The target is an MGMT family protein from Armatimonadota.

Target sequence: MTTNYDGKGLASELYERVAEIPEGYATSYSALGRSLSRPVSGLLVGKWMHRCPSDHPWWRVLAADGSLVVGRKDPMAGHEQRERLEAEGFAFTADGCLIFGERFWEP

Starting antibody Fv, with heavy (HC) and light (LC) chains each numbered sequentially: VH: EVQLQQSGPELEKPGASVKISCMASGYTFTKYLVNWVKQSNGKSLEWIGNIYPKYGFTRYNQKFKDKATLTVDKSSSTAYMQLKSLTSEDSAVYYCARSPFGPSSSAGMDYWGQGTSVTVSS VL: DIVMTQSPATLSVTPGDRVSLSCRASQSDDIVLHWYQQKSHESPRLLIKYLDDPDIPSRFSGSGSGSDFTLSINSVEPEDVGVYYCQNTDYDSYTFGSGTKLEIK

Modelled complex:
Amino acid sequence: MTTNYDGKGLASELYERVAEIPEGYATSYSALGRSLSRPVSGLLVGKWMHRCPSDHPWWRVLAADGSLVVGRKDPMAGHEQRERLEAEGFAFTADGCLIFGERFWEP
Amino acid sequence: EVQLQQSGPELEKPGASVKISCMASGYTFTKYLVNWVKQSNGKSLEWIGNIYPKYGFTRYNQKFKDKATLTVDKSSSTAYMQLKSLTSEDSAVYYCARSPFGPSSSAGMDYWGQGTSVTVSS
Amino acid sequence: DIVMTQSPATLSVTPGDRVSLSCRASQSDDIVLHWYQQKSHESPRLLIKYLDDPDIPSRFSGSGSGSDFTLSINSVEPEDVGVYYCQNTDYDSYTFGSGTKLEIK
Repeated sequence: MTTNYDGKGLASELYERVAEIPEGYATSYSALGRSLSRPVSGLLVGKWMHRCPSDHPWWRVLAADGSLVVGRKDPMAGHEQRERLEAEGFAFTADGCLIFGERFWEP
Repeated sequence: EVQLQQSGPELEKPGASVKISCMASGYTFTKYLVNWVKQSNGKSLEWIGNIYPKYGFTRYNQKFKDKATLTVDKSSSTAYMQLKSLTSEDSAVYYCARSPFGPSSSAGMDYWGQGTSVTVSS
Repeated sequence: DIVMTQSPATLSVTPGDRVSLSCRASQSDDIVLHWYQQKSHESPRLLIKYLDDPDIPSRFSGSGSGSDFTLSINSVEPEDVGVYYCQNTDYDSYTFGSGTKLEIK
């Protein structure tokens, strides 16, 4: 990508890291941010996820507390994220937070 | 090959309704948003709304929420837009366009139909 | 309720010129911007440059951040005649700019 809308290649590195998340596992924005060649905040990772390729497992990335923060601005995406995670065997609390259990992926 | 094939031109009287179809092929219909766009006077583009075929969830531009109704038929991979209570201001070319579904509904419209001309006689 | 302002409305150029088309958003946060080209009698075409999109000529490039964005054409060709639209596609604002018509003298 030759646009200046994303960070200087770290966003591409992020998307490749997202592609590595195994089925049945999920991770946090902050964990991904710490794993990059130049660590960035979870807030910045969340911003870059706006352009994550649709064929990458973007639904396996959420807040560390288990909340599906993308659904706060985009209810369609939040609904789809929850459905895909449930299909992978994740359970949710009554408040709608994902229960990671032993399935938190450390990049 | 991704294609969006729209129904043909419409000539209608004021007060009538029209239903435009958009038949998708070459991709998994339920995995992409279908957007509808109005082009007036060969220039002005306005987003009307979109629909996610998997769930039938719709989002409308506030300007069009009382004018347009978006539906899908998953079995035929076809999206529809109905325009009601037509006036001369509804005379335009209408496009369907898909966009990838991602972590937000922020992706661009990567494939467009050929357009459907609607003319409302005065 | 984001307004996208494009300038100029019409740009008349000579083949080979380097040109820049401006697009300004009414706010600086949460702008996800795309550019479209519409040639006469055709549907709009998305000008996003993907690594795997060989149909987008390399002479087109986008730049900018915040509220100010530019589409650059580093050497205009006669086939580039058409209208160029910017668009914000963020969740709660799907707004097009008014367009810049590119013409060849």

All structures and binding effects here are computed rather than measured.

Round 1 makes HC Tyr52Ser, Lys54Leu and Tyr55Leu. On a target helix, HC Tyr52 lies against Met76 and Glu80, while HC Lys54 salt-bridges Glu80 and Glu83 and HC Tyr55 hydrogen-bonds to both. The modelled interface deteriorates sharply, and no reliable pose emerges. Stripping the glutamates of their polar partners is a plausible cause.

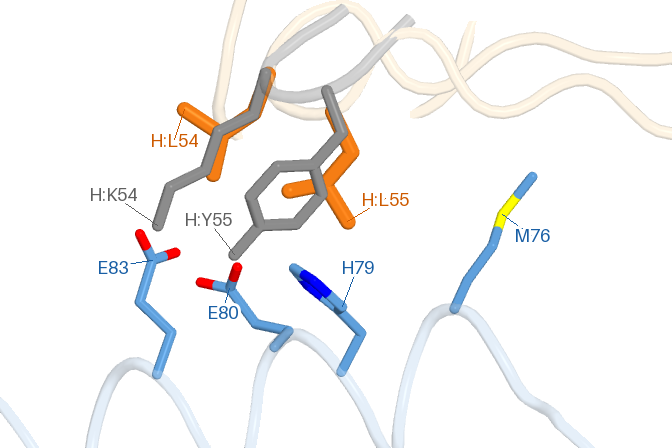
HC Tyr55Leu and Lys54Leu laid onto the earlier pose, with old side chains gray, new ones orange, and target Met76, His79, Glu80 and Glu83 blue. These views use one predicted model apiece and draw its polar contacts as dashes; the description keeps to bonds found in a majority of the models.

Round 2 replaces that same hydrogen-bonding tyrosine with HC Tyr55Arg, adding HC Gly102Tyr and Ser104Lys, where the old residues graze target Trp58 and His50, respectively. The variant ranks lower. In a shifted pose, the arginine pairs with both glutamates and the new tyrosine meets target Trp58, Val70 and Ala77. These apparent gains do not explain the loss.

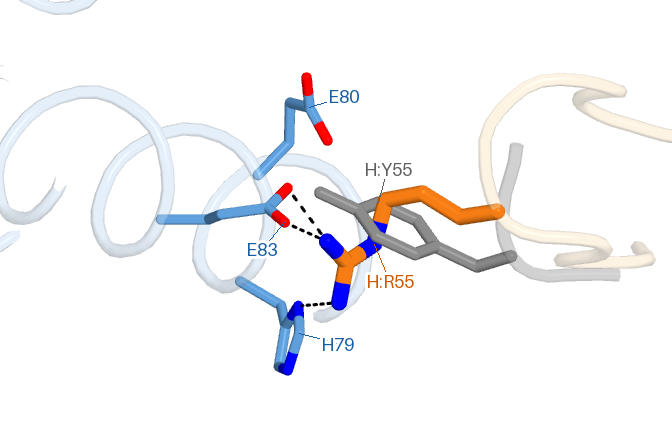
HC Tyr55Arg beside target His79, Glu80 and Glu83.

Round 3 tries HC Phe57Asn and LC Leu33Asp. The phenylalanine covers target Met76 and His79, and the leucine rests on target Tyr5. The calculation disfavors the pair. The asparagine keeps only Met76, and the aspartate trades Tyr5 for a salt bridge to target Arg51, which perhaps cannot repay the lost nonpolar contact.

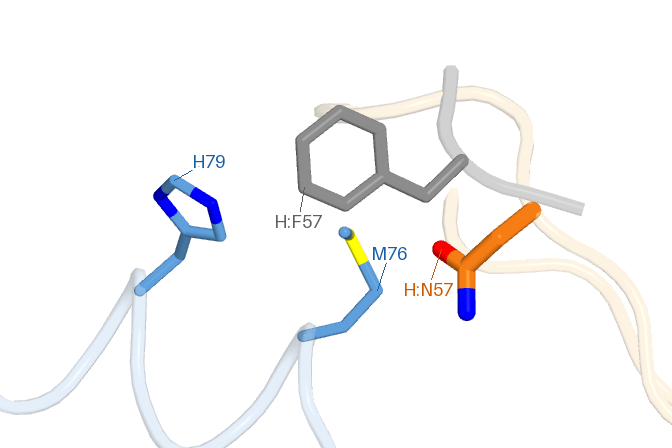
HC Phe57Asn with target Met76 and His79.

Round 4 combines HC Leu33Asn and Pro103Leu with LC Val32Trp and Tyr91Arg. On the target, the old leucine touches Met76, the proline His50 and Trp58, the valine Arg51, and the tyrosine Lys73 and Asp74. The set is predicted to be strongly deleterious. With no dependable pose, and so many contacts disturbed together, no single mutation can be blamed.

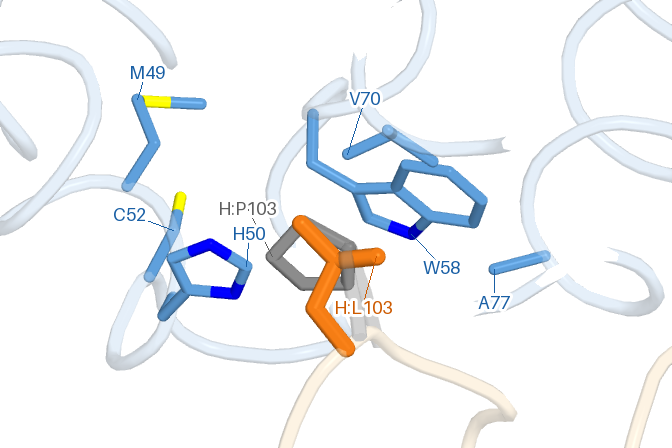
HC Pro103Leu among target Met49, His50, Cys52 and Trp58.

Round 5 makes HC Thr58Leu, Phe101Tyr and Ser105Thr, plus LC Lys49His. HC Phe101 sits among target Trp58, Met76, Ala77 and Glu80, and HC Ser105 hydrogen-bonds to target Asp74; the others make little or no contact. This variant ranks far lower and cannot be placed with confidence. A hydroxyl may fit poorly in the phenylalanine's largely nonpolar niche, though that mutation is not isolated.

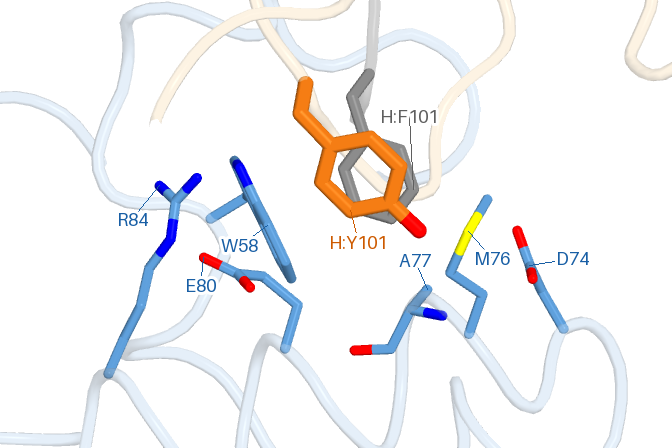
HC Phe101Tyr among target Trp58, Met76, Ala77 and Glu80.

In round 6, HC Phe57Tyr alters the ring on target Met76 and His79, and HC Gly102Ser the glycine skimming target Ser54, Trp58 and Ala77. The pair is predicted to be neutral, so the starting antibody remains the working design. The tyrosine keeps only Met76, and the serine brushes Ser54. Hydrogen bonds gained and lost nearby may roughly cancel.

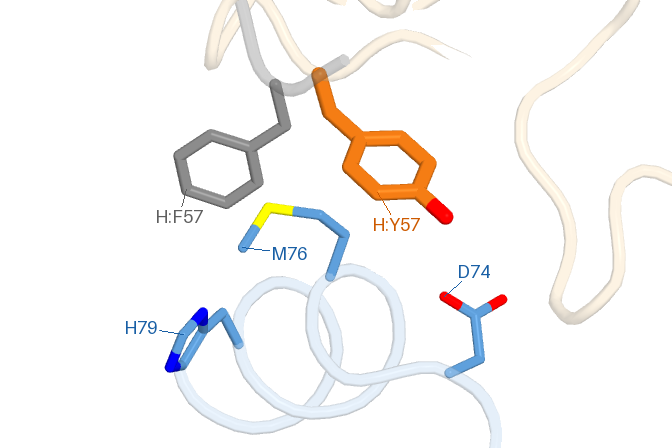
HC Phe57Tyr near target Asp74, Met76 and His79.

Round 7 brings HC Tyr55Phe, Phe57Gly and Ser104Gly with LC Tyr91Ile. The two HC rings line the target helix from Met76 to Glu83, the serine grazes target His50 and Asp74, and the LC tyrosine meets target Lys73 and Asp74. The modelled interface improves, and all four mutations enter the working design. The pose shifts: HC Phe55 lies on target Met76, His79 and Glu80, HC Arg59 reaches Met76, and LC Ile91 retains Asp74. Trimming side chains may let the antibody settle differently.

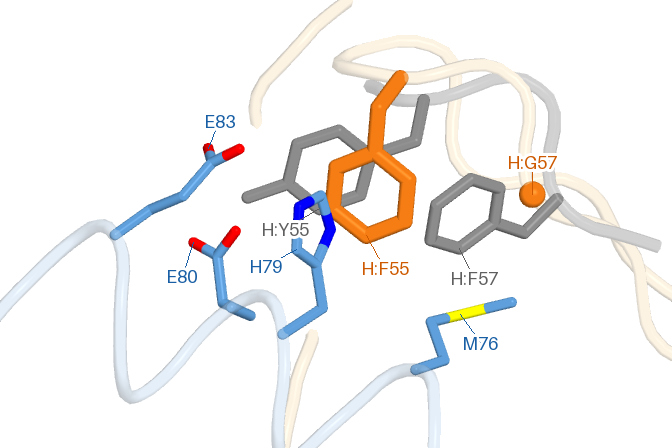
HC Tyr55Phe and Phe57Gly with target Met76, His79, Glu80 and Glu83.

Round 8 installs tyrosines through HC Phe55Tyr, HC Gly57Tyr and LC Ile91Tyr, replacing the ring on the helix, the glycine near target Met76 and the isoleucine on target Asp74. The result ranks lower. HC Tyr55 hydrogen-bonds to target Glu80, and the other tyrosines also make contact, so the reason is unclear. Since HC Gly104 remains, it seems insufficient alone for the previous gain.

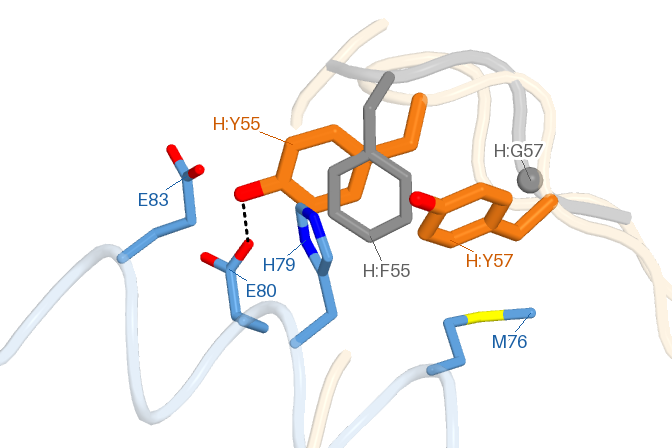
HC Phe55Tyr and Gly57Tyr with target Met76, His79, Glu80 and Glu83.

Round 9 makes HC Ser105Gly and LC Asp53Thr, at positions with no persistent target contact in the working design. The calculation favors the pair, and both are kept. The threonine now rests on target Thr3, and HC Ser106 meets target Arg51. Either the new packing or a more flexible HC loop could be responsible.

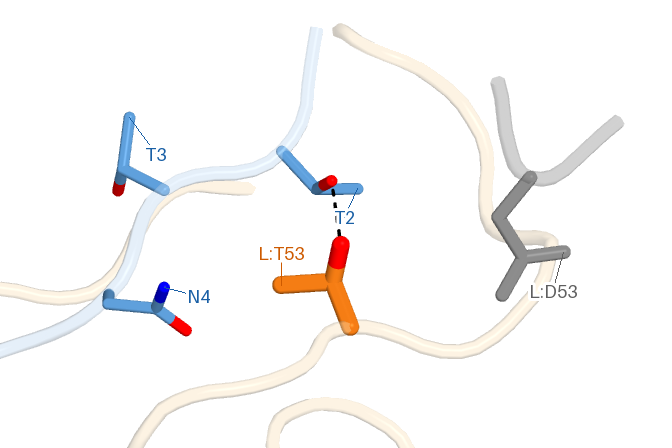
LC Asp53Thr near target Thr2, Thr3 and Asn4, with the old binder laid onto the new pose.

Round 10 tests HC Pro100Val and Phe101Ile. The proline only brushes target Ser54, whereas the phenylalanine spans target Trp58, Met76, Ala77 and Glu80. Together they are predicted to be harmful. The valine adds no contact, and the isoleucine loses Trp58, suggesting that a shorter, branched side chain cannot bridge this niche.

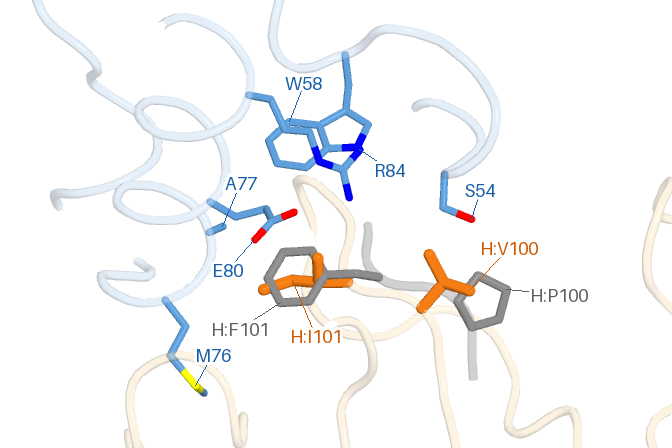
HC Phe101Ile and Pro100Val with target Ser54, Trp58, Met76, Ala77 and Glu80.

Round 11 combines HC Tyr52Arg and Phe101Leu with LC Tyr50Ile and Asp52Ile. Besides the phenylalanine in its niche, this replaces the HC tyrosine hydrogen-bonded to target Glu80, the LC tyrosine on target Arg51, and an aspartate without a regular partner. The variant is heavily disfavored and yields no trustworthy pose. Losing several interface rings at once probably removes too much packing.

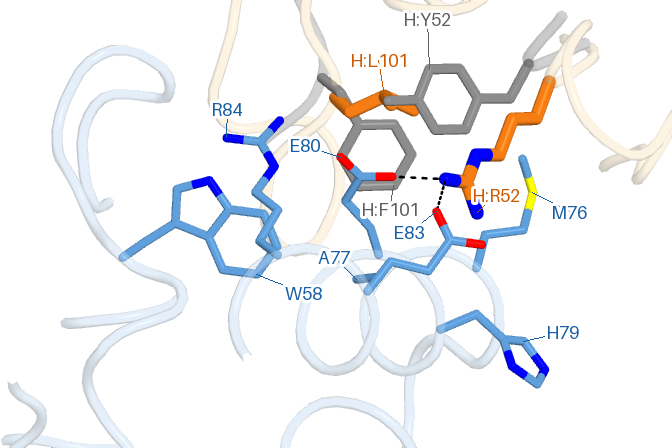
HC Phe101Leu and Tyr52Arg near target Trp58, Met76, Glu80 and Glu83.

Round 12 makes HC Gly102Ile with LC Tyr50Phe, Thr53Val and Asp90Pro. On the target, the glycine skims Ser54 and Trp58, the tyrosine touches Arg51, the threonine touches Thr3, and the aspartate grazes His50. Here the modelled interface deteriorates. The isoleucine presses against Ser54 and Trp58, but the pose shifts and all three LC positions disengage, which may outweigh that gain.

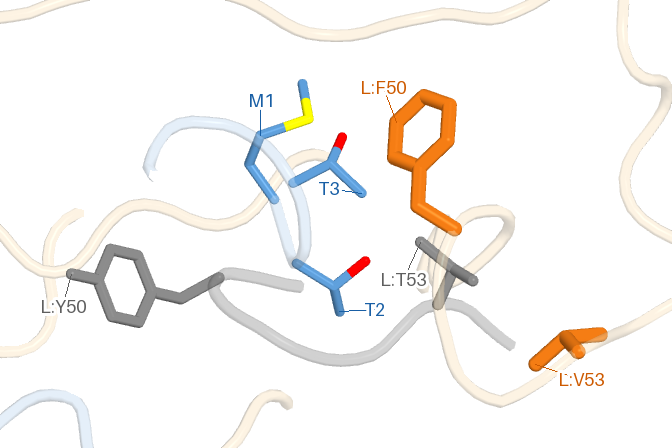
LC Tyr50Phe and Thr53Val with target Met1, Thr2 and Thr3, the old binder laid onto the new pose.

Round 13 adds hydroxyls through HC Phe55Tyr, Gly102Ser and Gly104Ser. The phenylalanine lies on target His79, Glu80 and Glu83, and both glycines make only glancing contact. The combination is predicted to be deleterious. The tyrosine hydrogen-bonds to both glutamates and HC Ser104 to the backbone of target His50, while HC Lys54 and LC Ile91 lose some packing. The new bonds may not repay the cost of shedding water.

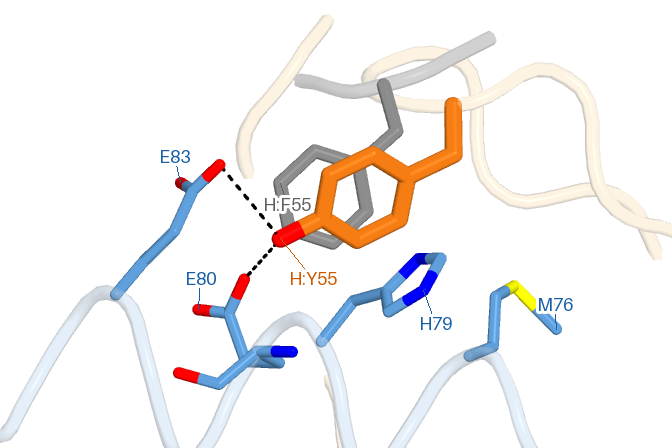
HC Phe55Tyr beside target Met76, His79, Glu80 and Glu83.

Round 14 uses HC Pro100Tyr and Gly102Val to enlarge two residues that just reach target Ser54. It ranks below the working design. Both new side chains settle against Ser54, but HC Ser106 loses target Arg51 and its hydrogen bond to the backbone of target Cys52. Bulk here may displace the rest of the loop.

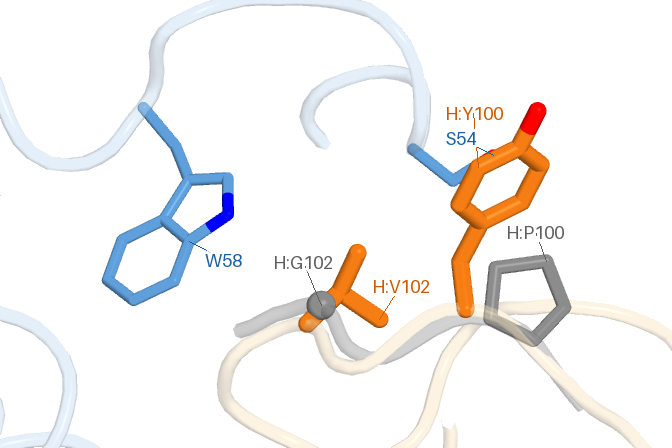
HC Gly102Val and Pro100Tyr near target Ser54 and Trp58.

Round 15 makes HC Lys31Ser, HC Leu33Phe and LC Leu51Met. The lysine has no lasting contact, the HC leucine grazes target Met76, and the LC leucine rests on target Tyr15 and Pro53. The mutations are predicted to be beneficial and are carried forward. HC Phe33 now lies against Met76, LC Met51 moves to target Asp55, and HC Pro100 closes on target Ser54. The larger ring plausibly fills a gap, although credit cannot be apportioned.

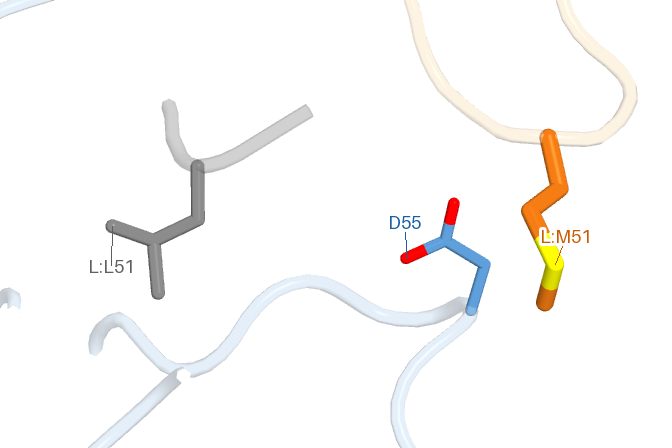
LC Leu51Met beside target Asp55, with the old binder laid onto the new pose.

The best design overall carries HC Lys31Ser, Leu33Phe, Tyr55Phe, Phe57Gly, Ser104Gly and Ser105Gly, with LC Leu51Met, Asp53Thr and Tyr91Ile. It ranks far higher than the start, and its interface is modelled with confidence.

Final sequence: VH: EVQLQQSGPELEKPGASVKISCMASGYTFTSYFVNWVKQSNGKSLEWIGNIYPKFGGTRYNQKFKDKATLTVDKSSSTAYMQLKSLTSEDSAVYYCARSPFGPGGSAGMDYWGQGTSVTVSS VL: DIVMTQSPATLSVTPGDRVSLSCRASQSDDIVLHWYQQKSHESPRLLIKYMDTPDIPSRFSGSGSGSDFTLSINSVEPEDVGVYYCQNTDIDSYTFGSGTKLEIK

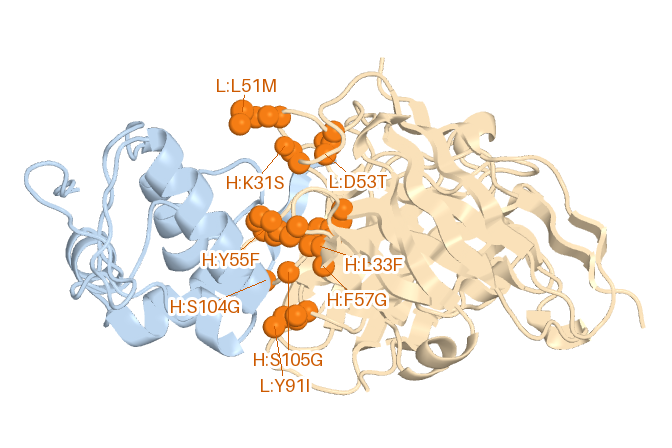
The final complex, with the target pale blue, the binder pale orange, and side chains that differ from the start as orange spheres.

Against this target, the predictions favor aromatic rings around its Met76: HC Phe33, Tyr52, Phe55 and Phe101, the last joining HC Pro103 on target Trp58. Complementary charges surround this core, with HC Lys54 at target Glu80 and Glu83, HC Arg59 at target Asp74, and LC Asp30 at target Lys73. LC Ile91 also rests on Lys73 and Asp74, while nonpolar LC Ile56, Phe60 and Phe69 and the backbone of LC Gly62 hold the target's N-terminus.

Because mutations always come in groups, individual preferences remain inferences. The calculations lean toward glycine at HC 57, 102, 104 and 105, and phenylalanine over tyrosine at HC 55. They argue against replacing HC Phe101, putting bulk at HC 102, stripping the target glutamates of all their partners, or exchanging nonpolar packing for extra salt bridges and hydrogen bonds.